Design review of a minibinder against a Eubacteriales RNA pseudouridylate synthase

The target was an RNA pseudouridylate synthase from Eubacteriales, possibly a single domain of this enzyme, which converts uridine in RNA to pseudouridine.

Target sequence: MNLLYEDKDILVVEKPAGIPVETSRIGSKDMVSLLRNHLAETVKNPQDGIPYLGMIHRLDQPVQGVMVFAKNPKAAASLSKEIAQNEMKKTYLAVVEGKAKEAETLTDFLLKDGRTNTSRKVPKGTKGAKEARLSYECLKILETPDPGQPVLSLVRIHLFTGRHHQIRVQMASAGLPLYGDRKYNPVSAGPTLALCAFELTFRHPSTRKSMTFSCQPAGEIFRRF

The starting design was a helical minibinder of 63 residues: SDEEHFIAVAKRSGYFTEKQIRNILAAARREGGTHAARVRVLRRVAKARDIPLRFFDEYLKRR

In silico complex, binder last:
């Protein structure tokens, strides 16, 4: 866990790949537990308990990237409002299999299947479906990867909605499945999902100042670009 | 009661939701429902989640 910024209202961190944000499995660590231990370092009297920690948004377990947490209820309410109003700017970097277009906007309707913990593209008007919208731009194409592997494209993705597995489902549906995606690209040679929550922009809950934080994608495949 | 004491300490710590507290108590009842059973379950949960036990000393040090 890499701490990027902290003040009295917020914590901004880089979540490593492979750790869940919050899990009900009592035998596993999560980001929330690690951050609570960080906050506990300043507690003089344990009977006071740890300071407040509010979860604002989530990343999938295999996804590395930037996250913001709230340190008081007012900050949590402010950040949650920004998410509800689609004002938090989320930028991802991904490696996809296939030759990506220079840029494209994808608008789809996604239906979550709780039985399989997956999502799929469905026709507009399907009961329970929600609109999902993103745009991407191709940053670089690796035309001759390793023998027997598909062409790879590095894309920068801007999210306008935050649906379950949105990037993974929408890109796969567009014929550009993510490298290393076990659920939506099971034949991929990639060992890990090539998706990074690269950059997060939001307004500070108290000062209202626009803040931007980023990290570097750690997956080996990103270094090929 | 001992359960009420556990609930108060666990809530005050800030580490557990009400649902998680209920789950710990249910597991402890399956293990005998004693103070010792609740201590064993708490220690297992804390170890698995890397939770420092010092926030529960008021309960843990009771005999």
């Amino acid at each position: 866990m890499n701490l990027l910024y902290e003040d009295k209202d917020i914590l901004v961190v880089e979540k490593p790949a492979g750790i869940p944000v919050e899990t009900s499995r009592i035998g596993s660590k999560d980001m929330v537990s690690l951050l609570r231990n960080h906050l506990a370092e300043t507690v003089k009297n344990p009977q006071d308990g740890i300071p407040y920690l509010g979860m604002i948004h989530r990343l999938d377990q295999p996804v590395q990237g930037v996250m913001v947490f709230a340190k008081n209820p007012k900050a949590a309410a402010s950040l949650s409002k920004e998410i509800a109003q689609n004002e938090m700017k989320k930028t991802y970097l991904a490696v996809v299999e296939g030759k990506a277009k220079e840029a494209e906007t994808l608008t789809d309707f996604l239906l979550k299947d709780g039985r399989t913990n997956t999502s799929r593209k469905v026709p507009k008007g399907t009961k329970g479906a929600k609109e999902a919208r993103l745009s991407y731009e191709c940053l670089k194409i690796l035309e001759t990867p390793d023998p027997g592997q598909p062409v790879l494209s590095l894309v920068r993705i801007h999210l306008f909605t935050g649906r379950h597995h949105q990037i993974r489902v929408q890109m796969a549906s567009a014929g550009l499945p993510l490298y290393g995606d076990r659920k939506y690209n099971p034949v991929s040679a990639g060992p890990t999902l090539a998706l990074c929550a690269f950059e997060l922009t939001f307004r500070h809950p108290s000062t209202r100042k626009s803040m931007t934080f980023s990290c570097q994608p750690a997956g080996e495949i990103f270094r090929r670009f | 009661s001992d359960e009420e004491h556990f609930i108060a300490v666990a809530k005050r710590s800030g580490y557990f939701t009400e649902k998680q507290i209920r789950n710990i108590l249910a597991a402890a009842r399956r293990e005998g429902g004693t103070h010792a059973a609740r201590v064993r379950v708490l220690r297992r949960v804390a170890k698995a989640r890397d939770i420092p036990l010092r926030f529960f000393d008021e309960y843990l040090k009771r005999r």

The site on the target comprised a loop from Thr23 to Asp30, a helix bearing Arg36, Asn37 and Ala40, and the stretch from Val43 to Ile50. All structures and binding outcomes here were computed, and none was measured. Each design was made from the best so far, the incumbent, and compared with it. Changes always refer to binder residues.

After Arg12→Lys/Tyr15→Arg/Asp50→Ala/Glu58→Ser, the predicted interface was far less stable. The binder could no longer be placed reliably. Originally, Arg12 had rested against target Gln47, Tyr15 had lain against target Arg36 and Ile50, Asp50 had formed a salt bridge with target Lys29, and Glu58 had grazed Gln47. Losing the ring or the salt bridge could have mattered, but this design could not separate them.

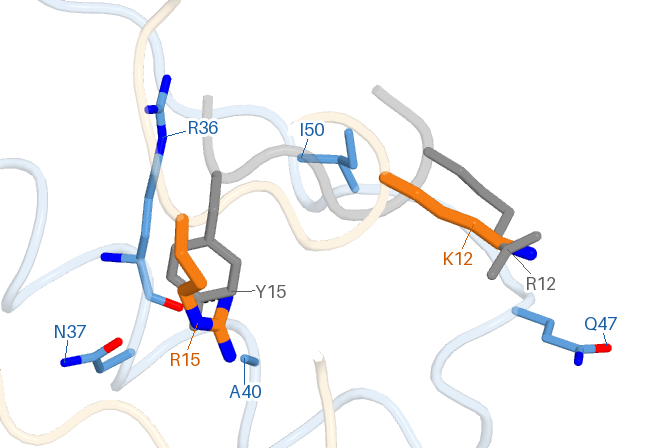
Tyr15→Arg and Arg12→Lys near target Arg36, Asn37, Gln47 and Ile50, with old side chains gray, new ones orange and target residues blue. Throughout, dashed lines are the polar contacts of just the one model drawn; only those that persist from model to model count as bonds in the text.

With Tyr15→Phe in the binder, predicted affinity rose. This residue sat in the loop after the first helix. Phenylalanine gave up tyrosine's hydrogen bond to target Asn37, kept the backbone hydrogen bond to Arg36 and the packing with Arg36 and Ile50, and added packing with Asn37 and Ala40. The patch apparently suited a nonpolar ring better than one with a hydroxyl. This design became the incumbent.

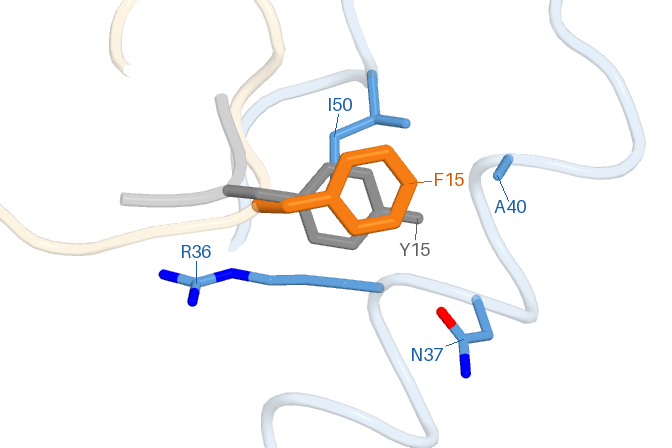
Tyr15→Phe beside target Arg36, Asn37, Ala40 and Ile50.

Pro52→Phe had essentially no net effect on predicted binding. The loop proline had only brushed target Asn37 and Ala40, whereas the ring lay against Ala40 and Glu41, and binder Arg54 gained a hydrogen bond to the target's Val43 backbone. The added contacts brought no evident benefit, and the incumbent stayed.

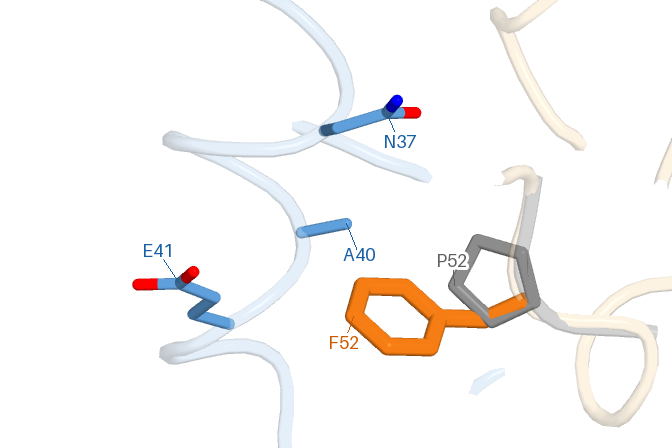
Pro52→Phe beside target Asn37, Ala40 and Glu41.

Our model estimated that Phe15→Arg/Ala48→Val/Asp50→Glu/Ile51→Val greatly diminished binding. No dependable complex emerged. Besides removing the ring, the changes enlarged Ala48, which had sat against target Gly27, lengthened the acid paired with target Lys29, and trimmed Ile51, a marginal neighbour of target Asn37. Arginine at position 15 was common to this design and the first, making it a suspect.

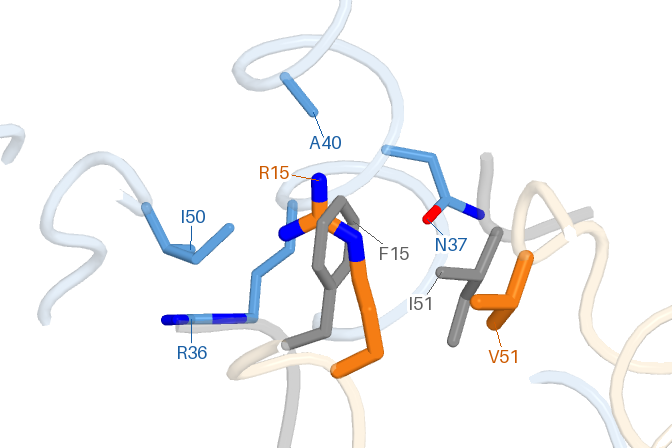
Phe15→Arg and Ile51→Val near target Arg36, Asn37, Ala40 and Ile50.

Following Arg49→Tyr, predicted binding was reduced. From the third helix, the arginine had formed a salt bridge with target Asp30 and hydrogen bonds to the backbone of Thr23, Arg25, Ile26 and Ser28. Of these, tyrosine kept only the Arg25 bond, and binder Gln20, Asn23 and Ile24 also lost contacts with that loop. A neutral ring was probably a poor substitute here for a charged group with several hydrogen bond donors.

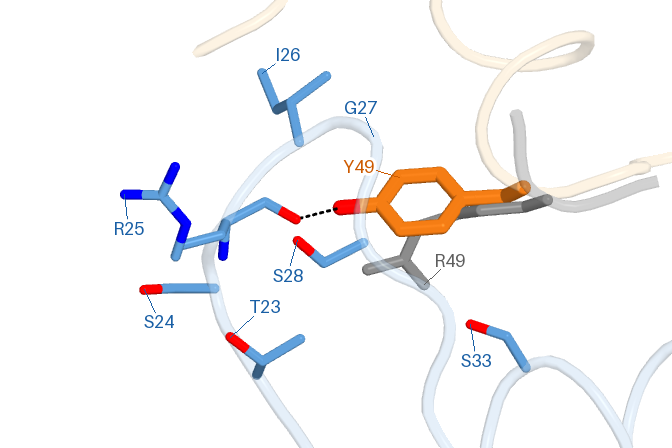
Arg49→Tyr beside target Thr23 to Ser28 and Ser33.

The modelled interface after Phe55→Tyr was less stable. In the fourth helix, phenylalanine had nestled among target Ala40, Val43, Pro46, Gly49 and Ile50. Tyrosine lost the Ala40 contact and gained no hydrogen bond, suggesting that this nonpolar pocket offered nothing to a hydroxyl.

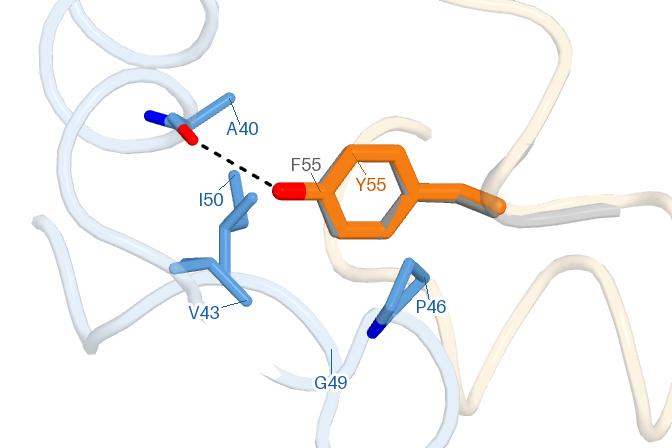
Phe55→Tyr among target Ala40, Val43, Pro46, Gly49 and Ile50.

With Phe15→Arg alone, predicted affinity fell steeply. The model found no convincing placement, so this change was sufficient to reproduce the collapse of the first and fourth designs. It presumably replaced the ring's packing against target Ala40 and Ile50 with an unwelcome positive charge beside Arg36.

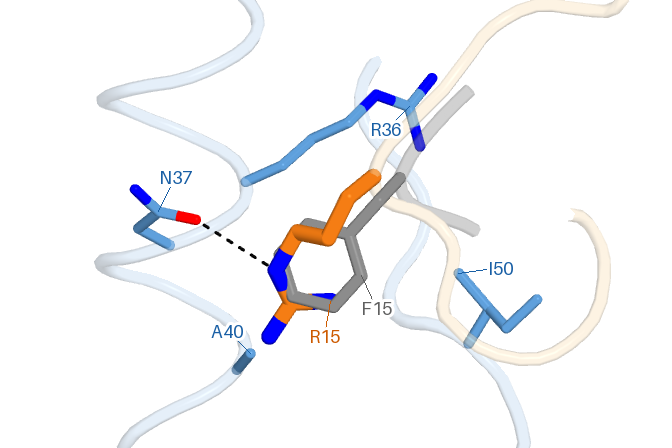
Phe15→Arg near target Arg36, Asn37, Ala40 and Ile50.

Arg12→Lys/Phe15→Tyr impaired predicted binding. In the first helix, Arg12 had by then been hydrogen bonded to the backbone of target Gln47, while lysine only skimmed Gln47, Asp48 and Gly49. Tyrosine again traded packing with target Ala40 for a hydrogen bond to Asn37, and binder Arg49 gained one to target Ser33. The result fitted the earlier preference for phenylalanine, although lysine's share was unresolved.

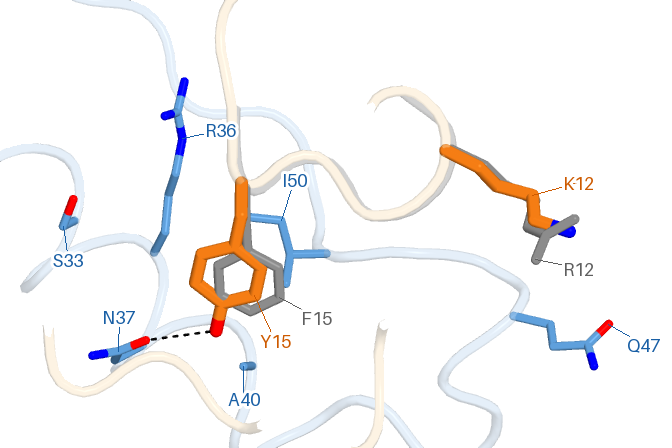
Phe15→Tyr and Arg12→Lys near target Arg36, Asn37, Ala40, Gln47 and Ile50.

Our model estimated that Asn23→Arg greatly boosted binding. From the second helix, asparagine had hydrogen bonded to the backbone of target Ser24 and touched Ile26. Arginine also hydrogen bonded to Ser24 and packed against both residues, while binder Arg49 gained contact with target Ser33. The longer side chain probably covered the loop better while still offering a polar tip. This design became the incumbent.

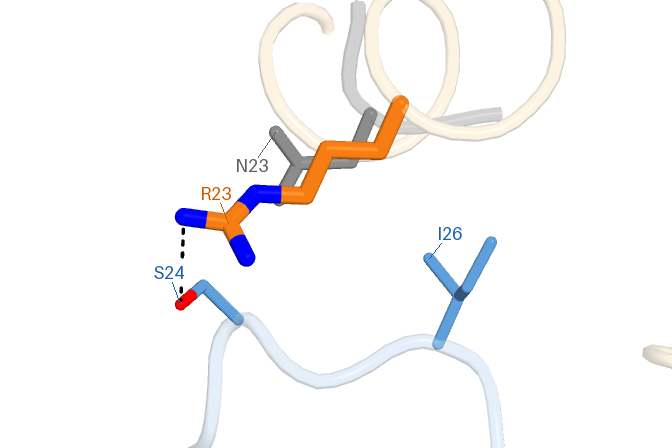
Asn23→Arg beside target Ser24 and Ile26.

Following Arg12→Lys/Thr17→Ser/Glu18→Lys/His35→Arg, predicted binding was enhanced. Lys12 again gave up the hydrogen bond to target Gln47, Ser17 only grazed target Arg36, and positions 18 and 35 had no lasting target contact before or after. The contacts did not explain the gain. All four changes were carried forward.

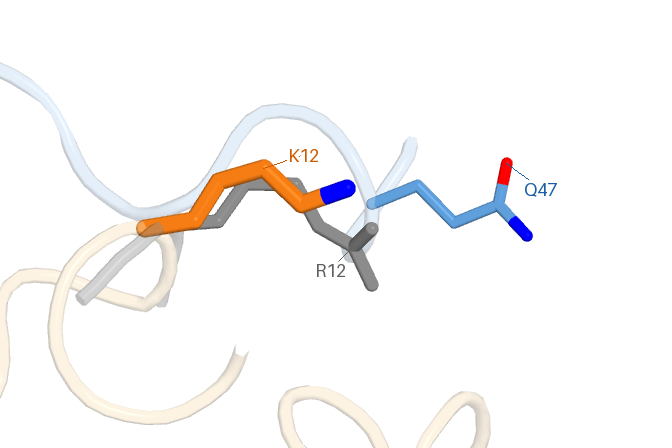
Arg12→Lys beside target Gln47.

The predicted interface after Arg23→Trp/Arg49→Tyr was about as stable as before. Tryptophan kept contact with target Ile26 but lost Ser24. Tyrosine lost the Asp30 salt bridge, but this time lay along target Gly27, Ser28, Lys29 and Ser33 and hydrogen bonded to the Gly27 backbone. Binder Lys12 gained a hydrogen bond to target Gln47, while binder Ile24 and Asp50 each lost a contact. New packing may have offset the losses, so Arg49 seemed replaceable in this setting. The incumbent stayed.

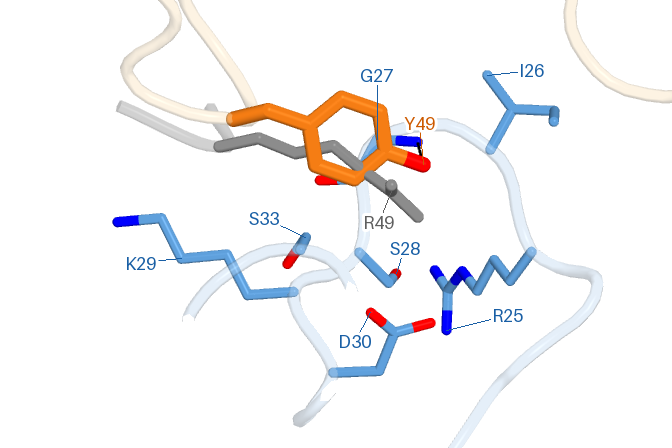
Arg49→Tyr beside target Arg25 to Asp30 and Ser33.

With Phe15→Val/Arg23→Asp/Val45→Ala/Ala48→Arg in the binder, predicted affinity dropped sharply. No trustworthy complex was found. The changes removed the ring, shortened two side chains that had covered target Ile26, and put a bulky residue opposite target Gly27. Any of these could have contributed.

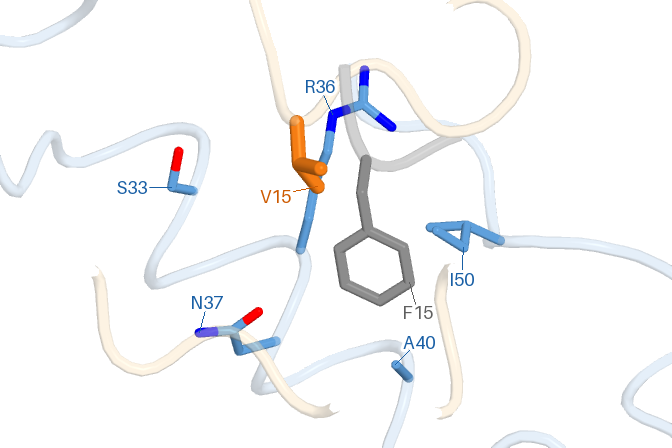
Phe15→Val near target Ser33, Arg36, Asn37, Ala40 and Ile50.

Ala10→Leu/Glu58→Ala enhanced predicted binding. Neither position, in the first and fourth helices respectively, had steady target contact before or after. Binder Lys12 settled against target Asp48, and binder Arg49 lost its hydrogen bond to target Ile26. These shifts gave no clear explanation, so the effect may have been indirect. Both changes entered the incumbent.

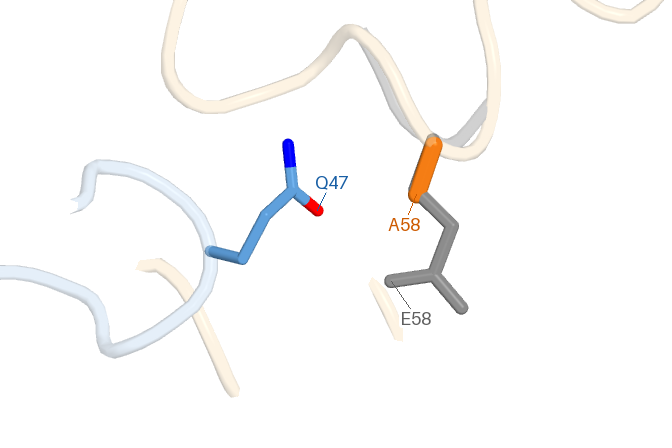
Glu58→Ala near target Gln47.

Our model estimated that Phe15→Leu greatly diminished binding. Leucine still met target Arg36 and Ile50, but lost the Ala40 contact and the backbone hydrogen bond to Arg36. Binder Arg49 gained contact with target Ser28. Nonpolar character alone appeared insufficient, and the ring's size and flat shape probably mattered.

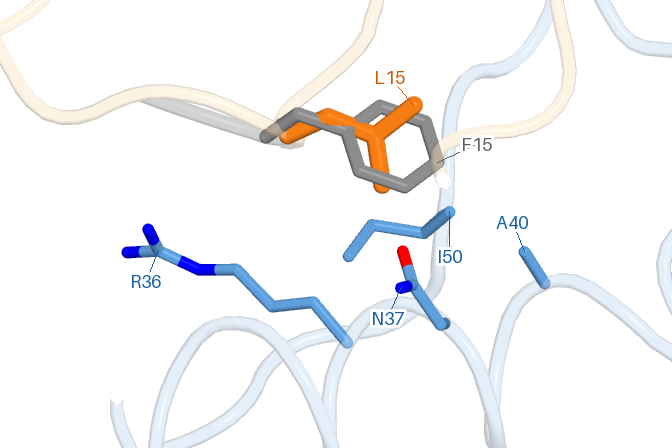
Phe15→Leu beside target Arg36, Asn37, Ala40 and Ile50.

Following Lys12→Leu/Phe55→Glu, predicted binding was severely reduced. The binder's position became uncertain. Leucine removed a positive charge beside target Asp48, and glutamate put a negative one where the ring had filled the nonpolar pocket. The latter seemed the likelier cause, though it was not tested alone.

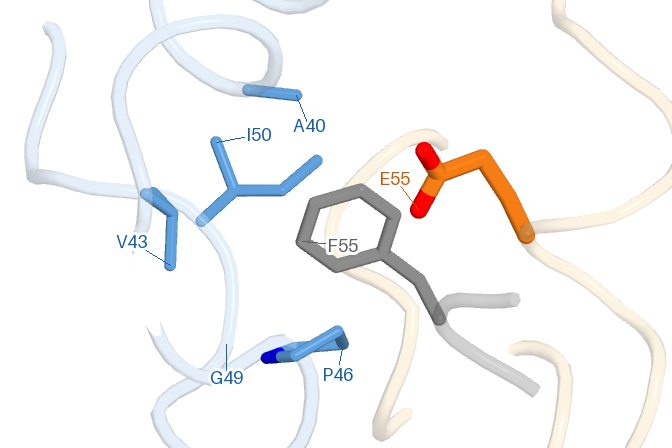
Phe55→Glu near target Ala40, Val43, Pro46, Gly49 and Ile50.

The best design overall carried Ala10→Leu/Arg12→Lys/Tyr15→Phe/Thr17→Ser/Glu18→Lys/Asn23→Arg/His35→Arg/Glu58→Ala. It was predicted to bind far better than the starting design, with a confidently modelled interface.

Final sequence: SDEEHFIAVLKKSGFFSKKQIRRILAAARREGGTRAARVRVLRRVAKARDIPLRFFDAYLKRR

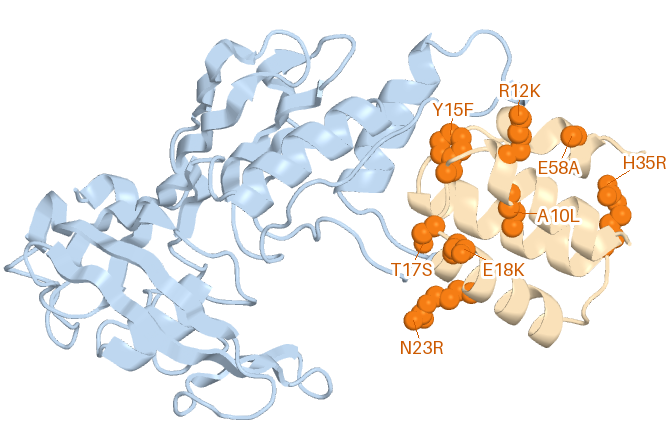
The final complex, with the target pale blue, the binder pale orange and side chains that differ from the start as orange spheres.

The predictions favored two phenylalanines on the binder, Phe15 against target Arg36, Ala40 and Ile50, and Phe55 in the pocket lined by Ala40, Val43, Pro46, Gly49 and Ile50. Tyrosine was worse at both, and leucine or arginine at position 15 was far worse. Charged side chains are probably best kept out of both places.

At the target's loop, the predictions favored a long binder Arg23 over Ser24 and Ile26, and binder Arg49 pairing with Asp30 and the loop backbone. Tyrosine at position 49 was worse alone and only broke even in a later design with Trp23. The best design also retained binder Val45 against target Ile26, a small Ala48 against Gly27, and Asp50 paired with Lys29. These three were changed only in groups, so keeping them is a precaution rather than a demonstrated requirement.